The target is the NlpC/P60 domain-containing protein from Pseudoclavibacter endophyticus.

Target sequence: MMGGGAGWACDEFTQAVYAQAGISLPRGVSAQAAGGTQTSNPQVGDLVVFSGHIGIYAGGNMMWDNPGYASSYVGWQNVYRSMDVIPGGYYFVTYR

Starting binder sequence: SSQYDHLSSAELRELIKEKKQNRQIQKETKHDEKQMKKEFKKQMKEHGHESEEAQEELKEIEQQLRILQAIQNIIDRKLEEAKEELKQQ

Here is the predicted structure of the unmutated complex.
Amino acid sequence: MMGGGAGWACDEFTQAVYAQAGISLPRGVSAQAAGGTQTSNPQVGDLVVFSGHIGIYAGGNMMWDNPGYASSYVGWQNVYRSMDVIPGGYYFVTYR
Amino acid sequence: SSQYDHLSSAELRELIKEKKQNRQIQKETKHDEKQMKKEFKKQMKEHGHESEEAQEELKEIEQQLRILQAIQNIIDRKLEEAKEELKQQ
């Protein structure tokens, strides 16, 4: 797991966001990915899934996520960054 | 206690700058989605398409907006926490 801010791993961030939106997500990247529907036509707010990491699609090539160990001073924070910074490719899942 | 208390004042200022930029991006994204919702509703009325599919699409857009609002709320809270930590340093 990539980790997250104070007490938030990548999947805890997506879980917290979706909970405020009325959607109860399980803990775990694989569990969150499996509970939704894979789509090749994502909309802003859908989940973007990597090997061992998860974020929220922000349009274009961008996402919001908790990157964990990837950033020394903002790595424990919710950030806006390119999906290309995480190796291994990605796909999208919707709970819409 | 603050997740930011290990950061210097200079590091906190950079963090706050980055979070303000993210906040602005989120506001713009939410605004764009609201405008698309308004246009979708307008087209539904003008063309008389109150179908079950159109109503389901509107529900999906509304859920998308709730997700965007949730992200905004979280970033706002974290920005205020960082500002409070800087003030105490």
């Amino acid at each position: 797991m990539m980790g997250g801010g104070a007490g938030w791993a990548c999947d805890e961030f997506t879980q917290a966001v979706y909970a405020q939106a009325g959607i109860s997500l399980p803990r775990g990247v694989s569990a969150q990915a499996a509970g939704g529907t894979q789509t090749s036509n994502p909309q802003v707010g859908d989940l973007v899934v990597f090997s061992g990491h998860i974020g929220i699609y922000a349009g274009g090539n961008m996402m919001w996520d908790n990157p964990g160990y990837a950033s020394s001073y903002v790595g424990w924070q919710n950030v806006y960054r390119s999906m290309d910074v995480i190796p291994g490719g990605y796909y999208f899942v919707t709970y819409r | 206690s603050s997740q930011y208390d290990h950061l210097s004042s200079a590091e906190l200022r950079e963090l706050i700058k980055e979070k303000k930029q993210n906040r602005q991006i989120q506001k713009e994204t939410k605004h764009d989605e609201k405008q698309m919702k308004k246009e979708f509703k307008k087209q539904m009325k003008e063309h008389g398409h109150e179908s079950e599919e159109a109503q389901e699409e509107l529900k999906e857009i509304e859920q998308q907006l709730r997700i965007l609002q949730a992200i905004q709320n979280i970033i706002d809270r974290k920005l205020e926490e960082a500002k409070e930590e800087l003030k105490q340093q």

All structures and outcomes here are model predictions, and none has been tested by experiment.

The first round applies E18S+K19L+I25G+K42A to the starting design, which serves as the reference. The takeaway is that predicted binding deteriorates. All of these edits lie in the binder's first helix. Ile25 rests against the target's Tyr80, whereas glycine only grazes it and also tends to destabilize helices. Ser18 brushes the target's Gln77 and Val79, Leu19 gives up lysine's faint contacts, and position 42 stays clear. Elsewhere, the binder's Asn22 gains packing while Gln64 and Ile67 lose some. The glycine is a plausible cause, though it is not isolated.

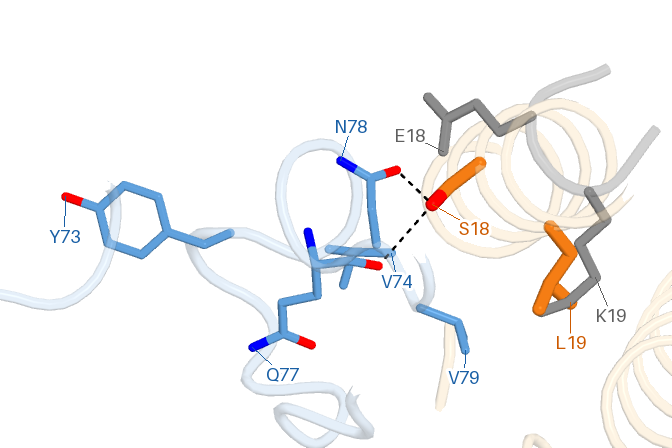
E18S and K19L near the target's Gln77, Asn78 and Val79, with old side chains in gray, new ones in orange and target residues in blue. Each close-up shows one of several predicted models, with close polar atoms joined by dashes; the description keeps to bonds found in a majority of the models.

Round two tries Q3Y+I25E+R66G+I71V. Against the target, this variant is predicted to perform worse than the reference. In the binder's second helix, the smaller Val71 keeps the target's Val17 and Trp64 but no longer reaches Ile56, and Gly66 nearly loses Ala21. Glu25 still lies against the target's Tyr80, now bringing a charge to that ring. In the binder's opening loop, Tyr3 trades a backbone hydrogen bond to the target's Ala6 for packing on Tyr69 and Gln77. Thinner hydrophobic packing may explain the decline.

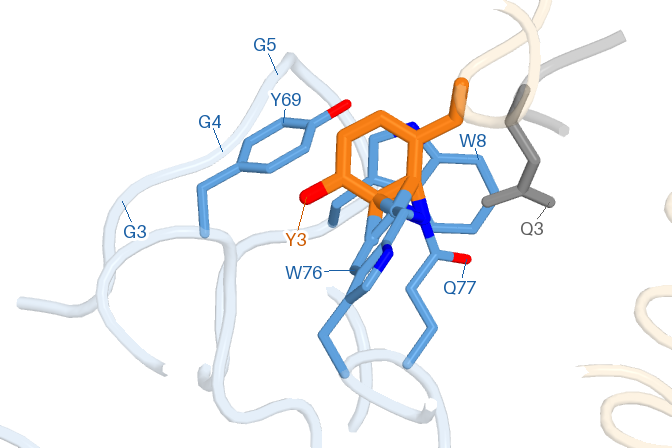
Q3Y with the target's Trp8, Tyr69, Trp76 and Gln77.

Round three, Q3L+E60K+Q64A+K78R, makes the binder no better or worse in predicted binding. Leu3 and Ala64 cannot form the glutamines' hydrogen bonds to the backbone of the target's Ala6 and Val44. Lys60 loses the salt bridge to the target's Arg96, although the binder's Gln63 now leans on that arginine. Arg78 keeps only the contact with the target's Trp8. These polar bonds appear dispensable, and the edits are not kept.

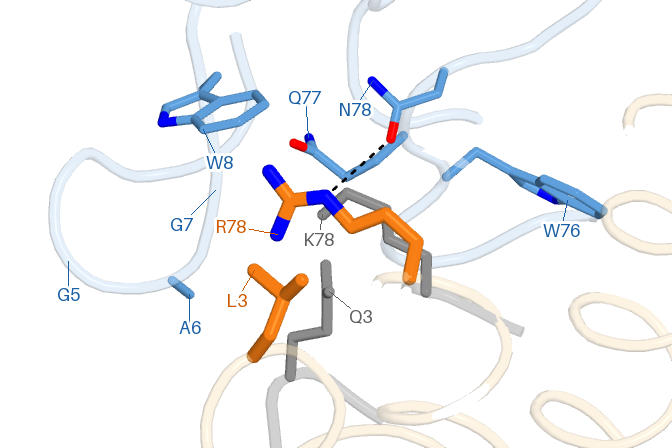
K78R and Q3L with the target's Ala6, Trp8 and Asn78.

Round four tests N73T, and predicted binding holds steady. The binder's Asn73, in the second helix, hydrogen-bonds to the target's Gln20, which threonine hardly reaches. Water may readily replace such a bond. The reference keeps asparagine.

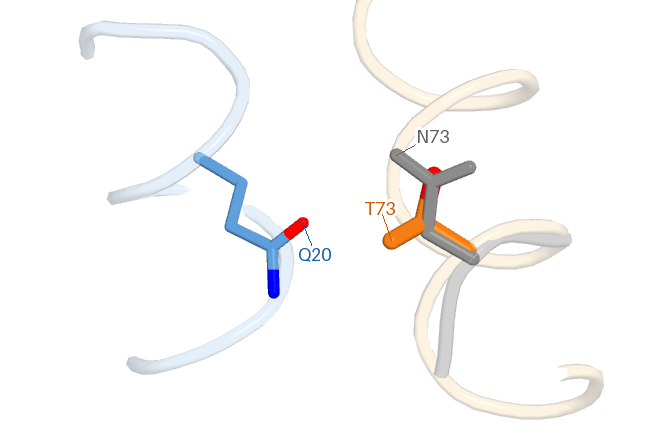
N73T beside the target's Gln20.

In round five, the K19L variant is expected to perform on par with the reference. The binder's Lys19 only skims the target's Gln77 and Asn78, and leucine skims Gln77 alone. The hydrogen bond from the binder's Asn22 to the target's Trp64 also disappears, at no evident cost. K19L is set aside, and by itself it does not account for the first round's decline.

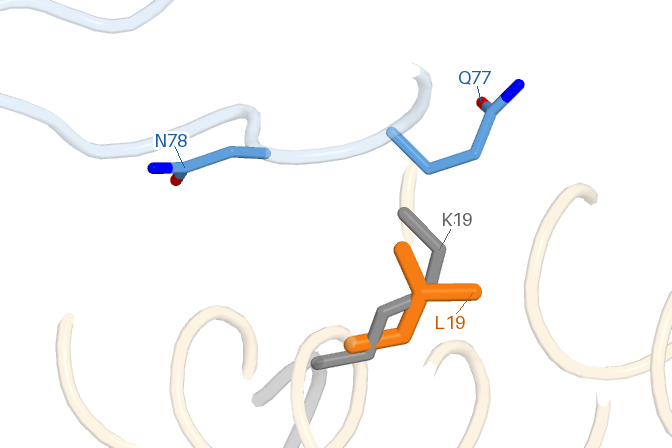
K19L beside the target's Gln77 and Asn78.

Round six introduces Q26V, which is predicted to make the binder bind the target far better. Both side chains pack from the first helix onto the target's Trp64, but valine offers the indole ring a compact hydrocarbon surface in place of a polar amide. Avoiding the cost of stripping water from that amide is a likely source of the gain. The binder's Ile74 also picks up the target's Phe13, while Thr29 slips off Trp64 and Ile67 off Ala21. This variant becomes the reference.

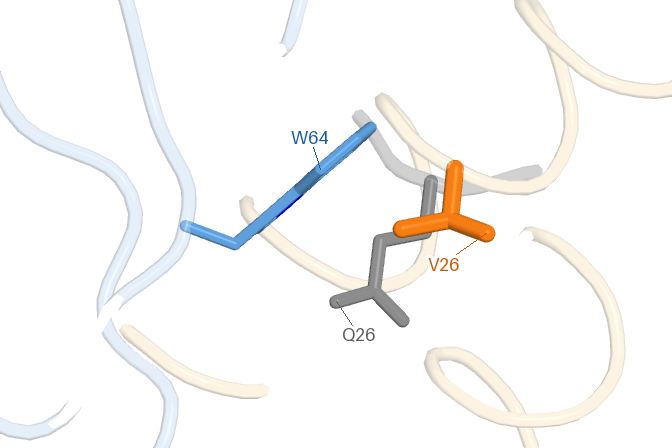
Q26V against the target's Trp64.

For E60K, in round seven, the takeaway is no real change in predicted binding. The binder's Glu60, in the second helix, forms a salt bridge with the target's Arg96; lysine breaks it but still lies along the arginine. As in round three, reversing the charge is tolerated, perhaps because water screens it. Glutamate stays.

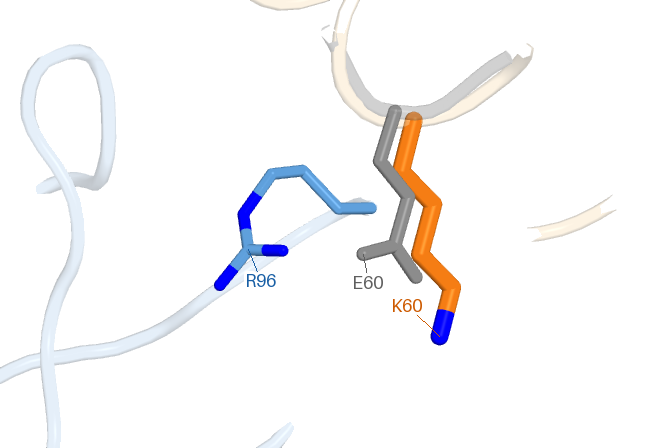
E60K beside the target's Arg96.

Round eight brings E11Q+T29S+L65I+K78N, a variant predicted to outperform the reference against the target. The binder's positions 11 and 65 have no lasting target contact before or after, and Ser29 grazes the target's Val44 just as threonine does. Shortening the binder's Lys78 to asparagine removes its packing on the target's Gln77, and the binder's Asn22 loses its hydrogen bond to Trp64. The contacts do not explain the gain, and no single edit can be credited. All four pass into the new reference.

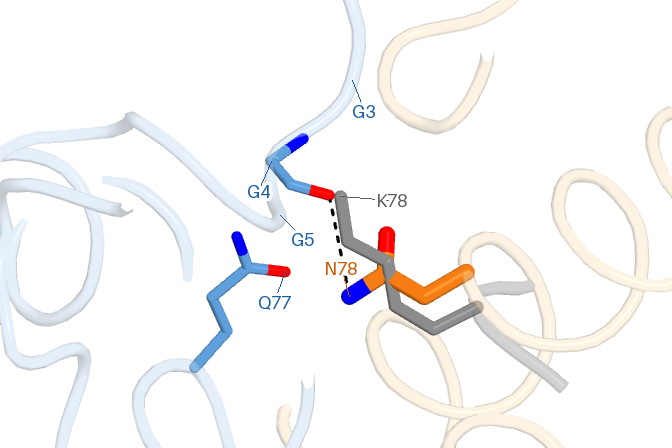
K78N near the target's Gly3, Gly4, Gly5 and Gln77.

With L15V, round nine leaves the binder's predicted binding unchanged. In this reference, Leu15 of the first helix has no stable hold on the target, and neither does valine. Hydrogen bonds appear from the binder's Arg66 to the backbone of the target's Ala21, and between the two chains' Asn78 residues, without evident benefit. Leucine is retained.

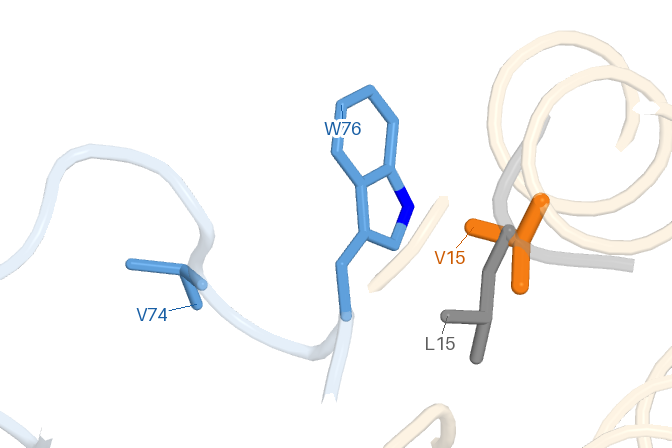
L15V near the target's Val74 and Trp76.

Round ten combines E18V+V26R+I74E+R77S, and modelled binding deteriorates. Arg26 still packs on the target's Trp64, but puts a long, charged side chain in place of valine. Glu74 keeps the target's Phe13 and hydrogen-bonds to Gln20, yet loses Val17. The binder's positions 18 and 77 have only marginal contacts to begin with, and new contacts from its Tyr4 to the target's Trp8 and Gln77 do not compensate. Charges on hydrophobic surfaces are the likeliest cause, and the reference stands.

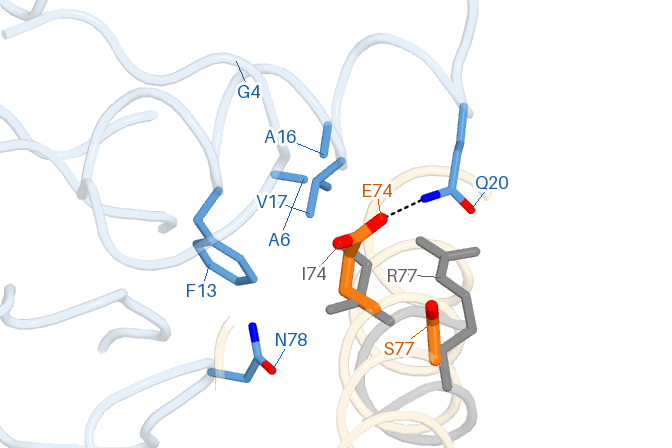
I74E and R77S with the target's Phe13, Val17 and Gln20.

In round eleven, the H6Q variant is computed to match the reference. The binder's His6, in the opening loop, just brushes the target's Ser72, and glutamine makes no lasting contact. There seems little to lose here, and the edit is dropped.

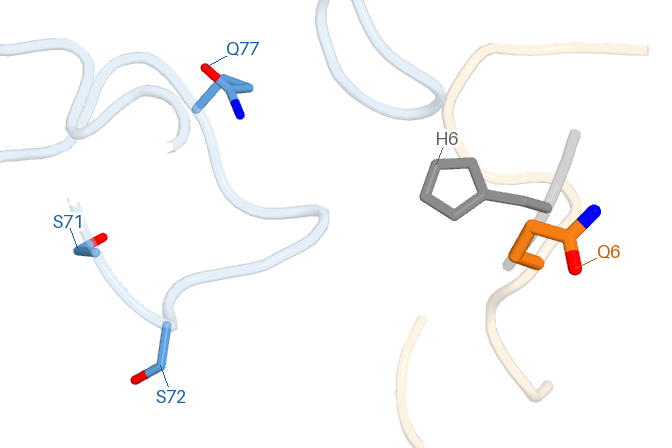
H6Q near the target's Ser71, Ser72 and Gln77.

Round twelve's E80K has the binder binding no differently in the prediction. Position 80, late in the second helix, stays clear of the target with either charge. The binder's Arg66 again bonds to the backbone of the target's Ala21, to no apparent effect. The reference keeps glutamate.

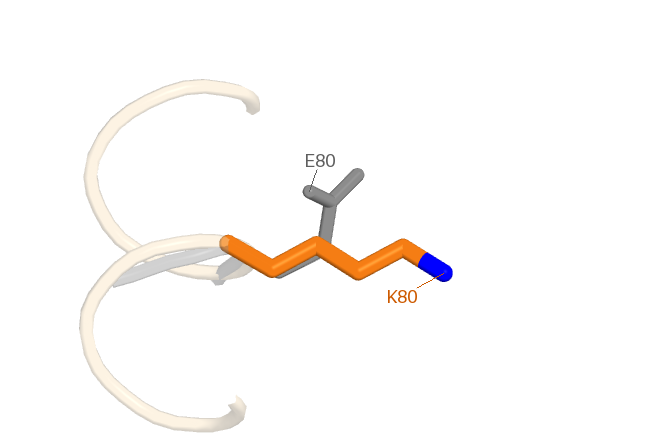
E80K, with no target residue close enough to be drawn.

Round thirteen makes Q3L+H6S+Q63Y+I74F, and the takeaway is weaker predicted binding. Phe74 keeps the target's Phe13 but loses Val17, as glutamate does in round ten. This suggests that the site needs isoleucine's branched shape as well as its hydrophobicity, although neither replacement is tested alone. Tyr63 packs on the target's Ile23 as glutamine does, while Leu3 and Ser6 loosen the loop's light contacts. New hydrogen bonds from the binder's Arg66 and Asn78 fail to offset the loss, and the edits are discarded.

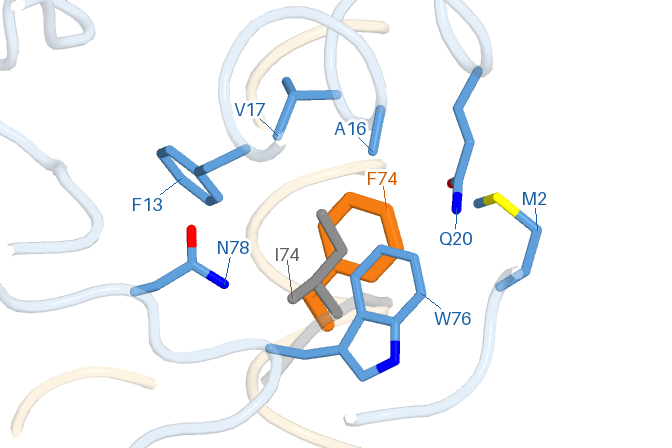
I74F with the target's Phe13, Ala16, Val17 and Gln20.

In round fourteen, Q11E+E18V+R77A+E80K is predicted to perform as well as the reference. The binder's positions 11 and 80 remain out of contact, Val18 loses a faint touch on the target's Gly75, and Ala77 grazes the target's Met2 and Gly3 instead of Gln20. Since position 11 reverts without evident penalty, E11Q seems unlikely to be the main source of round eight's gain. These edits are not adopted.

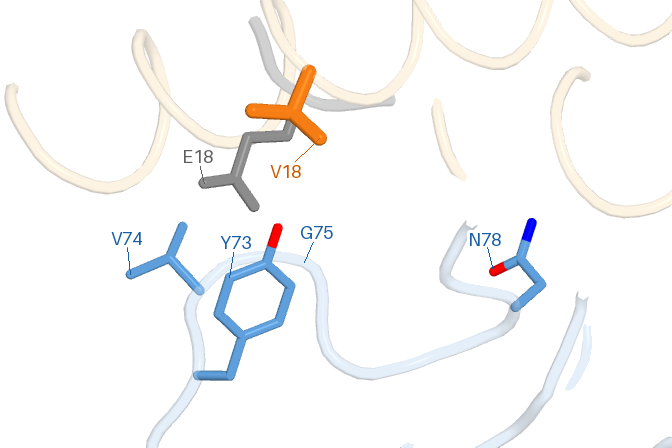
E18V near the target's Tyr73, Val74, Gly75 and Asn78.

Round fifteen's Y4I leaves the binder with about the same expected affinity. Tyr4, in the opening loop, only skims the target's Gln77, and isoleucine has no stable contact. The ring appears to contribute little, and the reference is unchanged.

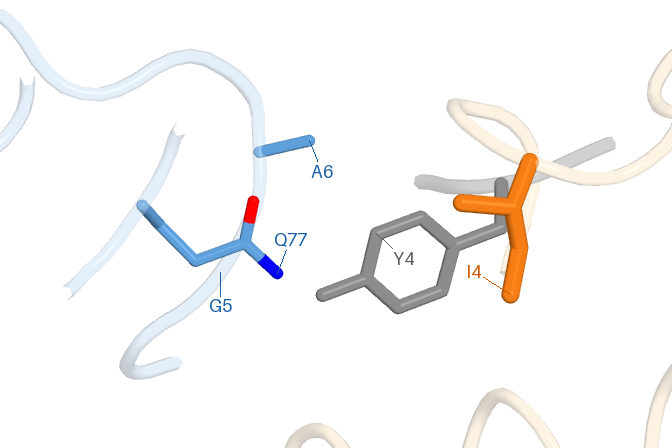
Y4I near the target's Gly5, Ala6 and Gln77.

Round sixteen applies L7H+R66G+R77A+N78H, and predicted binding deteriorates sharply. Gly66 again gives up most of the packing on the target's Ala21, and may loosen the binder's second helix. His78 gains packing on the target's Trp76 and a hydrogen bond to its Asn78, and the binder's Asn22 regains its bond to Trp64, so added contacts are no guarantee of improvement. His7 and Ala77 make no lasting contact. R77A is tolerated in round fourteen, whereas both variants containing R66G fare worse, which makes the glycine a suspect without excluding the histidines.

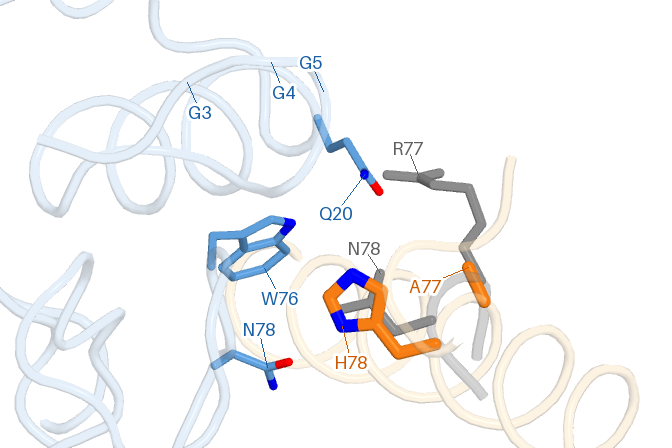
N78H and R77A with the target's Gln20, Trp76 and Asn78.

The best design overall is the one from round eight, carrying E11Q+Q26V+T29S+L65I+K78N. It has a confidently modelled interface and is predicted to bind far better than the starting design.

Final binder sequence: SSQYDHLSSAQLRELIKEKKQNRQIVKESKHDEKQMKKEFKKQMKEHGHESEEAQEELKEIEQQIRILQAIQNIIDRNLEEAKEELKQQ

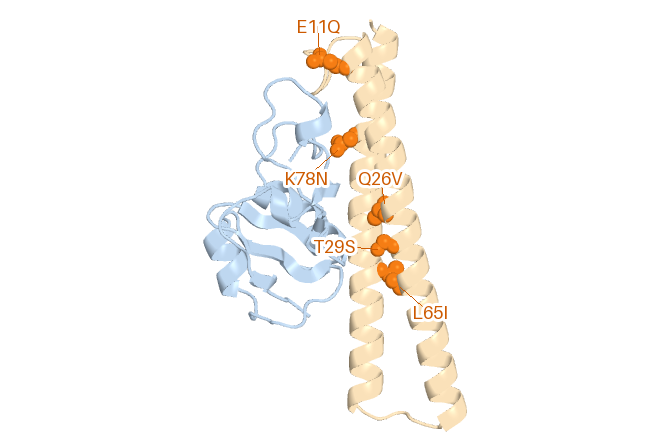
The whole final complex, with the target in pale blue, the binder in pale orange and the side chains that differ from the start as orange spheres.

For this target, the predictions favor aliphatic side chains presented by two helices. The target's Trp64 is central, contacted by the binder's Asn22, Ile25, Val26, Ile71 and Ile75, and a compact nonpolar residue at position 26 is the best-supported gain. Ile25 also covers the target's Tyr80. Along the second helix, Ile67 meets the target's Tyr18 and Gly45, Leu68 meets Val44, Ala70 meets Val17 and Gln20, Ile71 reaches Val17 and Ile56, and Ile74 spans Phe13 and Val17.

The polar contacts of the binder's Gln3, Glu60, Gln64 and Asn73 appear negotiable, as do the side chains at positions 4, 6, 15, 19 and 80. On the evidence of combined edits, the predictions disfavor glycine at helical positions 25 and 66, charge at 25, 26 or 74, a smaller side chain at 71, and any replacement at 74 that lets go of the target's Val17.